# Nanobody mutations against a CGNR zinc finger protein

The target is a zinc finger CGNR domain-containing protein from an unclassified Curtobacterium.

Target sequence: MLEGTATTRYEANPAPGDLALLQDLVNTVSVGPGADLLGSTDSATTWLASIGTGTGAGVDVDSLERLRRLRTAIRRLLGDGPAEHHQPVDLALRLRLDDDGITVPHDGGDFIEAKVAVALLEGRATGALSRLKLCANPDCQVAFFDQSKNGAGKWHSSARCGNAARVRAHRDRTISRTDTNSSTS

Starting nanobody, numbered sequentially like the target: QVQLQESGGGLVQAGGSLRLSCAASGSIFSSFPMGWYRQAPGKQRELLASISYLGLKEYADSVKDRFTISRDNAKNTVYLQINSLKPEDTAVYYCNSDILDEDGEVGDYWGQGTQVTVSS

In silico complex, binder last:
Amino acid sequence: MLEGTATTRYEANPAPGDLALLQDLVNTVSVGPGADLLGSTDSATTWLASIGTGTGAGVDVDSLERLRRLRTAIRRLLGDGPAEHHQPVDLALRLRLDDDGITVPHDGGDFIEAKVAVALLEGRATGALSRLKLCANPDCQVAFFDQSKNGAGKWHSSARCGNAARVRAHRDRTISRTDTNSSTS
Amino acid sequence: QVQLQESGGGLVQAGGSLRLSCAASGSIFSSFPMGWYRQAPGKQRELLASISYLGLKEYADSVKDRFTISRDNAKNTVYLQINSLKPEDTAVYYCNSDILDEDGEVGDYWGQGTQVTVSS
């Protein structure tokens, strides 16, 4: 499996194949701890190197802004955010048809955008995209690949985020029972 | 339970061709991009070609004119046609894929490899 620095810093279940890029792009920022790896052209260049996109060229300002917009759009796709007031994002994908079949050329400044588009299409076609999720803990929202048998996992870490949610739910039930018993409103 | 098995290697004279196969077996929900690698003795493993579920192909520059990858999703099998073989193509050839099984488990799977030997 491909290991990117953004995802491995959270110890989240890695997504397989093409989906690893989507996951790692999304995990360049989170609500939780860790710097925004797309915070500057330098940090974005370091992040691209960690995922093995071998151009060697640095990330310029326009590419950085495209990566940030893509990250935001993908997070909305994976989450339960409001859909009503967001702008659509168009993805460009250039395909080459030749006697060998279909390829994605590696030249040009939008190579990562093309790989994101491919990952979305492949993830939808295989059905595996539905297992790429944001952690349901609102203080976390790390992207993880749901490896549960029924595909109903909610947490990138059951130990950390699942336990925190159970503790909050127990406390809220306790507080509600106490408020109900003593409340006169 | 998921396994990758390569076949089709052997001894061939320079200029010759071989067709390598890699079959994935077991309880497979989704197969992801499948790749071919090779490793010569004392060298690091080298990615040669990959093909996505939808058939998108990528090749290393060193082989793009001589090697052709293809896949048959109904058989969970990927093929590598290797033409115009040179003695420096002598290596063990491996296939690799991430596979999501029907229990939701994801693994990074490698075959055992198939030897290709090119005589001058």

All structures and binding effects here, however plausible, are computed rather than measured.

## Contacts of CDR2 and CDR3

The binder's Lys57, in CDR2, hydrogen-bonds to the backbone of target Asp100 and Ile102. Would K57Y be predicted to bind better or worse than the starting design?

Prediction: Neither; about the same. Tyrosine lies along target residues Asp100 to Thr103 and hydrogen-bonds to target Asp98, perhaps just offsetting the bonds it gives up. The starting design remains the running best.

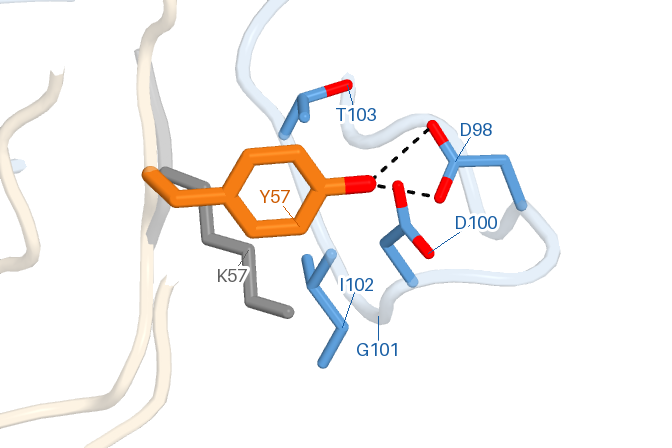
K57Y beside target Asp98 and Asp100 to Thr103, with the old side chain gray, the new one orange and target residues blue. In every panel, a dashed line is a polar contact in that particular model; some don't hold up in repeat predictions, and the text doesn't count them.

The binder's Glu105, in CDR3, only grazes target Gln147. Would E105K strengthen the modelled grip?

Prediction: Yes, it strengthens binding, and E105K is carried forward. Lysine also just grazes Gln147, and binder Asp103 loses its salt bridge to target Lys149. The contacts do not explain the gain, though making an acidic CDR3 less negative may help.

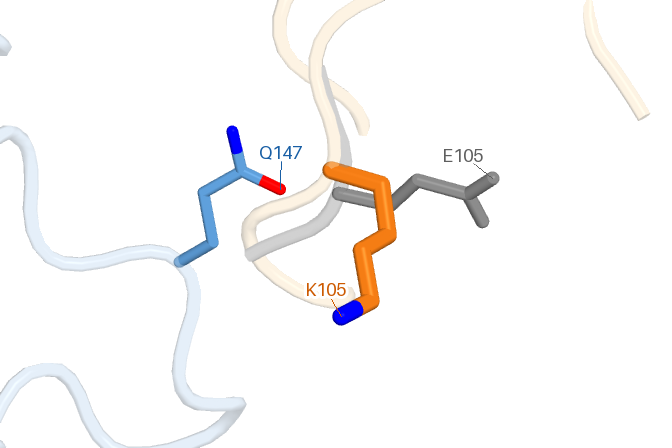
E105K near target Gln147.

The binder's Tyr53, in CDR2, rests on target Ala125 and Thr126 while its backbone hydrogen-bonds to Glu122. Is any binding benefit expected from Y53S?

Prediction: None; it is a large liability and is dropped. The candidate cannot be placed reliably on the target. Serine is probably too small to cover the helix surface under the ring.

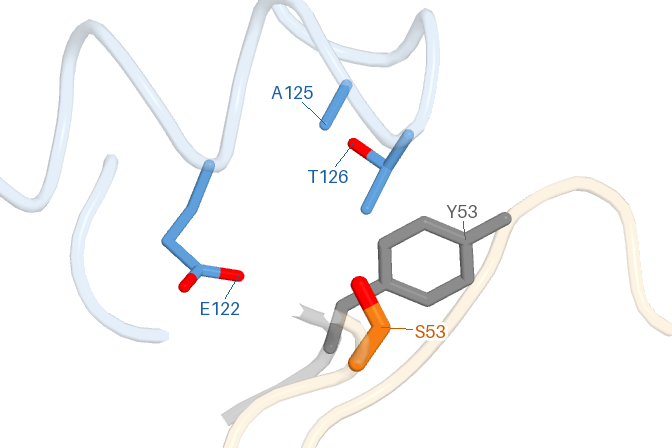
Y53S laid onto the earlier design's pose, with target Glu122, Ala125 and Thr126.

The binder's Leu56, in CDR2, sits against target Ile102 and Val118. Does L56V raise predicted binding?

Prediction: It doesn't; binding is flat, so leucine stays. The shorter valine only brushes target Ile102 and Val104, suggesting that close packing here is not essential.

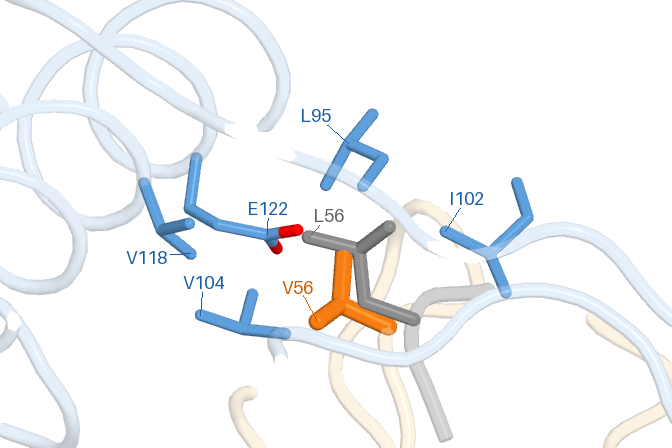
L56V among target Leu95, Ile102, Val104, Val118 and Glu122.

## Around target Pro16 and Thr126

The binder's Ser30, in CDR1, touches target Thr126. Its Asp98, in CDR3, meets target Pro16 and hydrogen-bonds to the Gly17 backbone. Does S30G+D98A make the modelled association less stable?

Prediction: Yes, much less stable, and the pair is discarded. No dependable binding arrangement emerges. Glycine removes a side chain and alanine removes a hydrogen-bonding group, so either could be responsible.

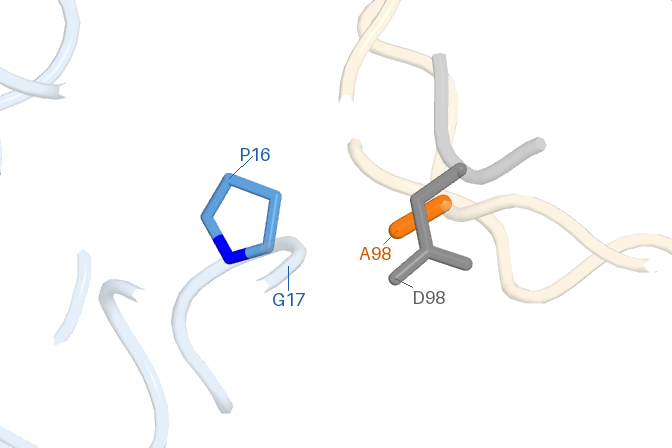
D98A beside target Pro16 and Gly17.

The binder's Phe32, in CDR1, contacts target Pro16 and Ala128, while its Tyr53 covers Ala125 and Thr126. Would F32W+Y53I be expected to bind better or worse than the running best?

Prediction: Far worse, so neither is kept. Where this candidate sits is uncertain. Tryptophan may crowd its site, or isoleucine may be a poor substitute for a flat ring; their effects cannot be separated.

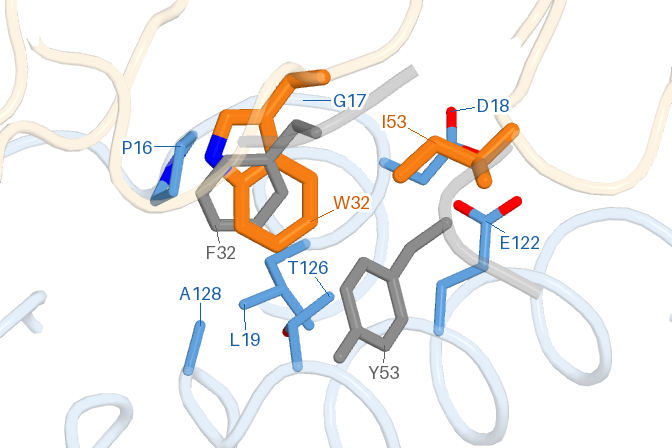
F32W+Y53I with target Pro16 to Leu19, Glu122, Thr126 and Ala128.

Binder Ser30 leans on target Thr126. Would S30T tighten the predicted hold?

Prediction: Yes, it does, and S30T joins the running best. Threonine keeps that contact, and binder Leu100 now lies against target Arg131. The added methyl group may settle the binder a little more snugly.

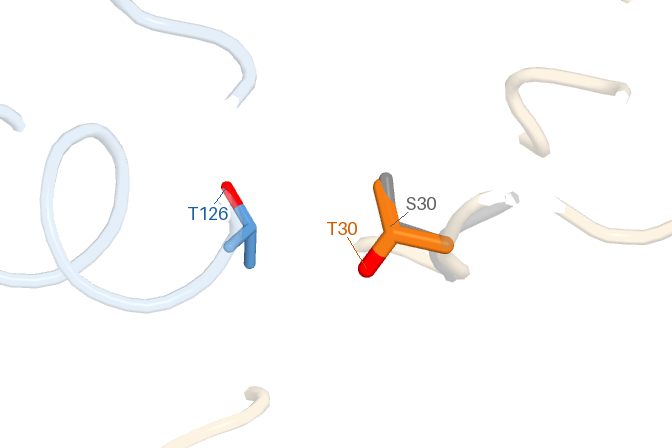
S30T against target Thr126.

## CDR2 between target Asp100 and Glu122

In the running best, binder Lys57 has a salt bridge to target Asp100 as well as its bonds to the target backbone. Is any binding benefit predicted from K57Y in this setting?

Prediction: No benefit, no harm; lysine stays. Tyrosine bonds to target Asp98, spreads over the loop and keeps the backbone pairing with Ile102. However, the salt bridge goes and binder Tyr59 lets go of target Asp100, so gains and losses may cancel.

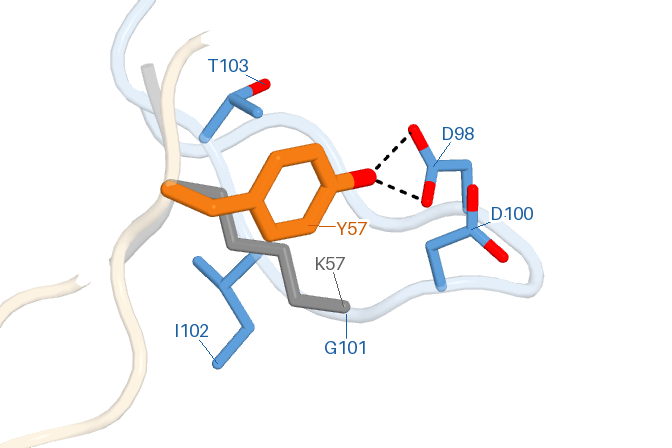
K57Y along target Asp98 and Asp100 to Thr103.

The binder's Gly55, in CDR2, is only just within reach of target Ile102. Does G55L raise computed binding?

Prediction: It doesn't; binding is level, and the candidate is set aside. Leucine scarcely meets Ile102 either, so its bulk probably buries little target surface.

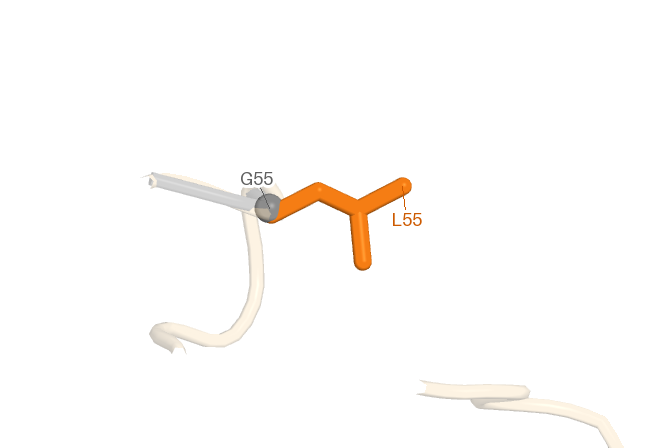
G55L, with no target residue close enough to be drawn.

Binder Gly55 skims target Ile102, and binder Asp108, in CDR3, has no lasting target contact. Does G55L+D108N make the predicted association less stable?

Prediction: No, it becomes more stable, and both are carried forward. Neither residue gains a contact, but binder Val106 adds a backbone hydrogen bond to target Gln147. Since G55L alone is neutral, the gain probably comes from D108N or the pairing, perhaps because losing a negative charge lets CDR3 shift.

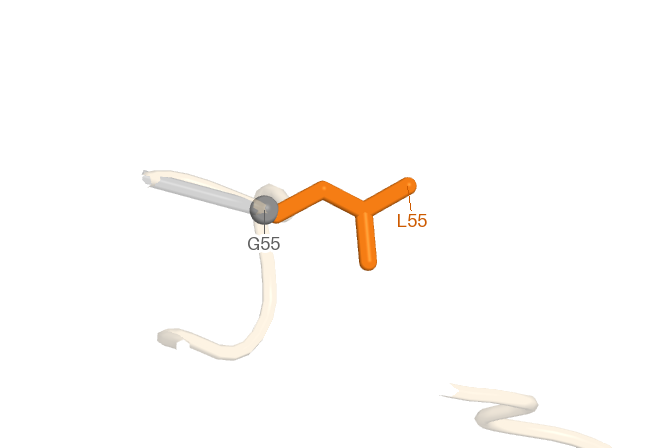
G55L in the double mutant, with no target residue near enough to be drawn.

The binder's Leu54, in CDR2, nestles against target Leu121, Glu122 and Ala125, and its backbone bonds to Glu122. Would L54N be predicted to bind better or worse than the running best?

Prediction: Worse, so leucine remains. Asparagine adds a hydrogen bond to Glu122 but leaves Leu121 and Ala125. The polar bond apparently cannot repay the lost hydrophobic packing.

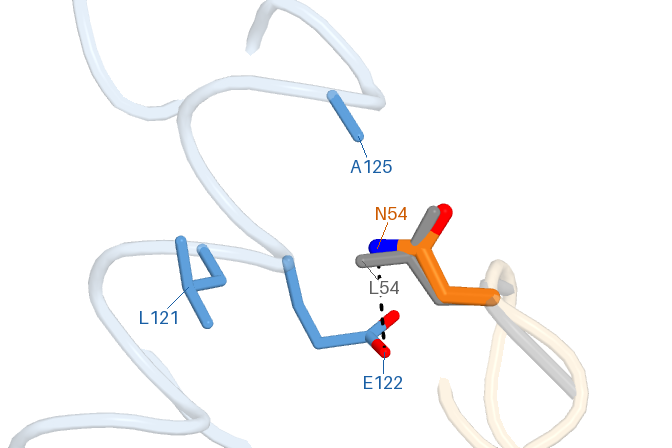
L54N beside target Leu121, Glu122 and Ala125.

Binder Lys57 holds target Asp100 through a salt bridge and a hydrogen bond to its backbone. Would K57R strengthen the modelled grip?

Prediction: No, binding stays roughly where it was, and arginine is not adopted. It keeps the bond to the Asp100 backbone, touches target Gly101 and pairs with the Ile102 backbone. The salt bridge and binder Tyr59's bond to Asp100 disappear, again suggesting an even trade.

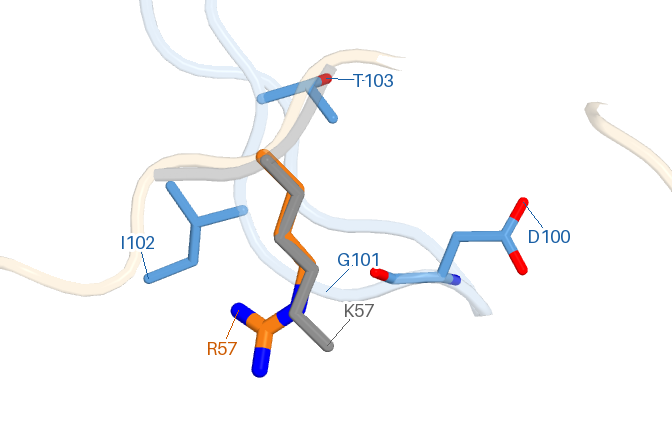
K57R along target Asp100 to Thr103.

## Target Asp18 and the surrounding contacts

The binder's Pro33, in CDR1, rests on target Asp18. Its Val106, in CDR3, contacts target Pro16, Phe145 and Gln147, with a backbone bond to the last. Is any binding benefit expected from P33D+V106I?

Prediction: None; the pair is a major liability and is dropped. Aspartate puts negative charge near target Asp18 and Glu122, and isoleucine loses Gln147. Binder Tyr53 and Leu54 lose their backbone bonds to Glu122, and binder Phe32 leaves target Leu19. Repulsion is a plausible cause, though neither mutation is tested alone.

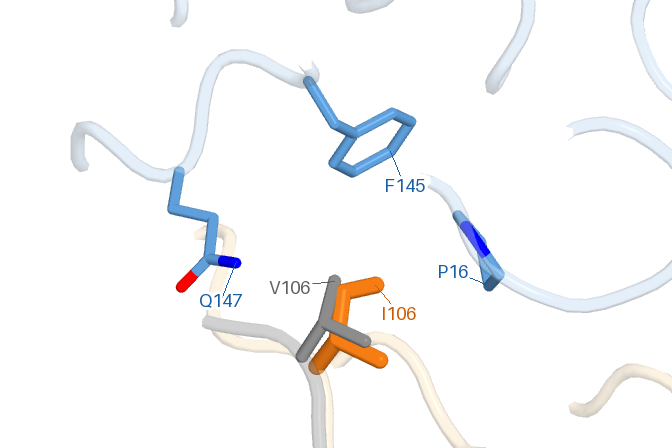
V106I with target Pro16, Phe145 and Gln147.

Binder Lys57 and nearby Tyr59 both bond to target Asp100, while binder Glu102, in CDR3, has no steady partner. Does K57Y+Y59N+E102Q raise predicted binding?

Prediction: It does, and all three enter the running best. Tyr57 covers target Asp98 and Asp100 to Thr103, hydrogen-bonding to Asp98 and, through its backbone, to Ile102 and Thr103. Asn59 and Gln102 make no lasting contact, but the binder's framework Thr68 now meets target Asp100. K57Y alone was neutral in earlier designs, so the gain may depend on extra room at position 59, a less acidic CDR3, or both.

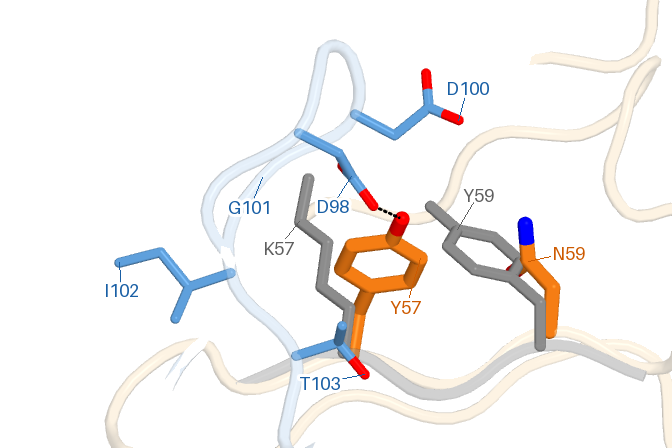
K57Y+Y59N beside target Asp98 and Asp100 to Thr103.

The binder's Ser52, in CDR2, hydrogen-bonds to target Glu122. Does S52R make the computed association less stable?

Prediction: Yes, it becomes less stable, so serine stays. Arginine forms a salt bridge with target Asp18 and presses on Val118 and Glu122, but it loses serine's bond and approaches positively charged Lys115. Binder Pro33 leaves Asp18, and binder Tyr57 and Lys105 lose bonds to target Thr103 and Gln147. Crowding and repulsion probably outweigh the salt bridge.

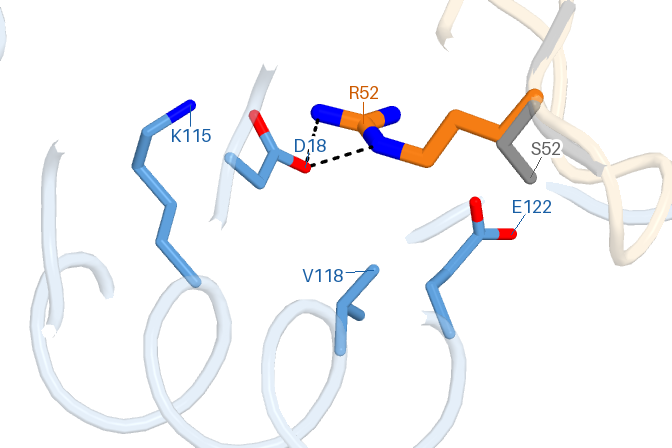
S52R among target Asp18, Lys115, Val118 and Glu122.

Binder Leu56 touches target Ile102 and Val118, and binder Tyr57 lines the adjoining loop, bonding to target Asp98. Would L56F+Y57F be expected to bind better or worse than the running best?

Prediction: Worse, and both are dropped. Phe56 additionally reaches target Leu95. Phe57 still lines the loop but loses the hydrogen bonds to Asp98 and Thr103. The missing hydroxyl or the extra bulk at 56 could each be the cause.

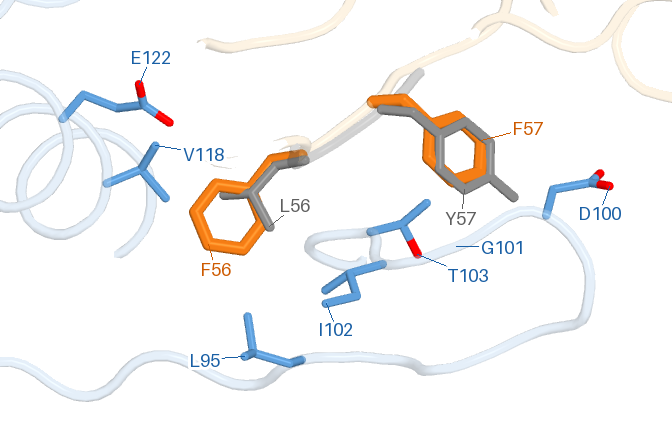
L56F+Y57F with target Leu95, Asp100 to Thr103, Val118 and Glu122.

## CDR1 and the flank of CDR2

Binder Phe32 fits against target Pro16, Gly17, Leu19 and Ala128. Would F32Y strengthen the predicted grip?

Prediction: No, it weakens the grip greatly, and phenylalanine stays. Tyrosine loses Leu19, while binder Pro33, Leu100 and Lys105 lose contacts with target Asp18, Arg131 and Gln147, respectively. This largely nonpolar site seems to have no room for a hydroxyl.

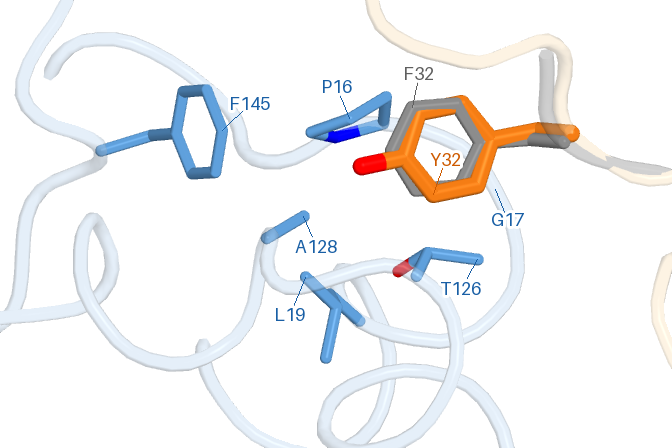
F32Y among target Pro16, Gly17, Leu19, Thr126, Ala128 and Phe145.

Binder Thr30 rests on target Thr126, and binder Glu58, in CDR2, hydrogen-bonds to target His106. Is any binding benefit predicted from T30L+E58V?

Prediction: None; it is a liability and is not kept. Leucine still meets Thr126, but valine loses the His106 bond and only brushes target Thr103. Binder Tyr53, Leu54 and Leu100 slip off target Ala125, Leu121 and Arg131, respectively. Either mutation might unseat the binder.

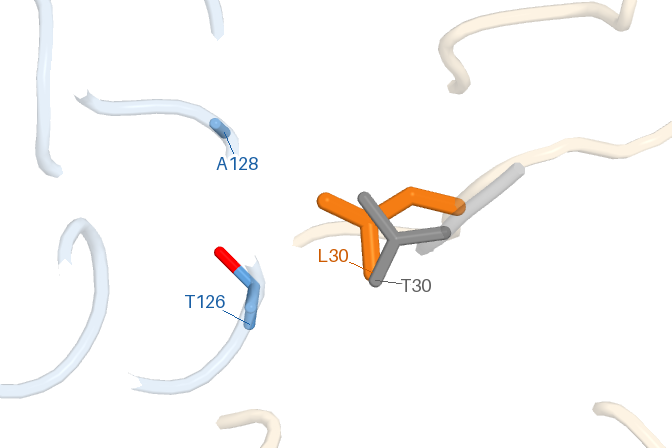
T30L beside target Thr126 and Ala128.

## What this target wants from a binder

The overall best design carries S30T+G55L+K57Y+Y59N+E102Q+E105K+D108N. It is predicted to bind far better than the start, with a confidently modelled interface.

Final sequence: QVQLQESGGGLVQAGGSLRLSCAASGSIFTSFPMGWYRQAPGKQRELLASISYLLLYENADSVKDRFTISRDNAKNTVYLQINSLKPEDTAVYYCNSDILDQDGKVGNYWGQGTQVTVSS

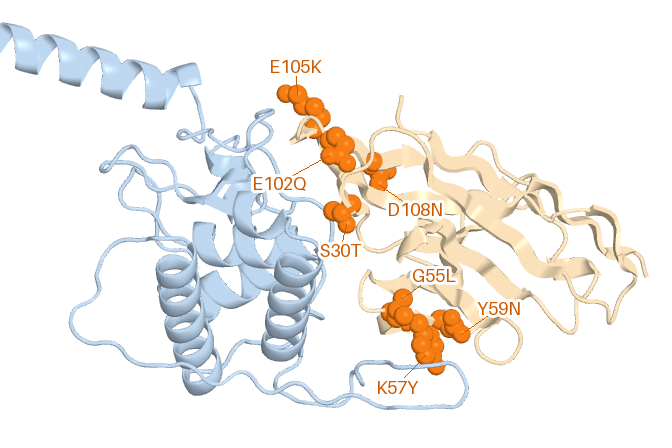
The whole final complex, with the target pale blue, the binder pale orange and side chains that differ from the start as orange spheres.

The predictions favor a close nonpolar fit at the core: binder Phe32 between target Pro16, Leu19 and Ala128, and binder Tyr53 and Leu54 on the helix from target Leu121 to Thr126. Nearby they favor compact binder side chains, with threonine at 30, proline at 33 and a serine at 52 that bonds to target Glu122.

Along the target's Asp98 to Thr103 loop, the models are more tolerant. Binder position 56 accepts leucine or valine, and 57 accepts lysine, arginine or tyrosine, with tyrosine appearing in an improved candidate only alongside Y59N+E102Q. Binder Glu58 supplies a bond to target His106.

In CDR3, the best model keeps binder Asp98 bonded to target Gly17, and nonpolar Leu100 and Val106 against target Phe145. Each candidate that removes an acid at binder position 102, 105 or 108 improves in prediction, although only E105K is tested alone.

The predictions argue against a hydroxyl on the binder's ring at 32, serine at 53, asparagine at 54, arginine at 52 and, less certainly, negative charge facing target Asp18 and Glu122.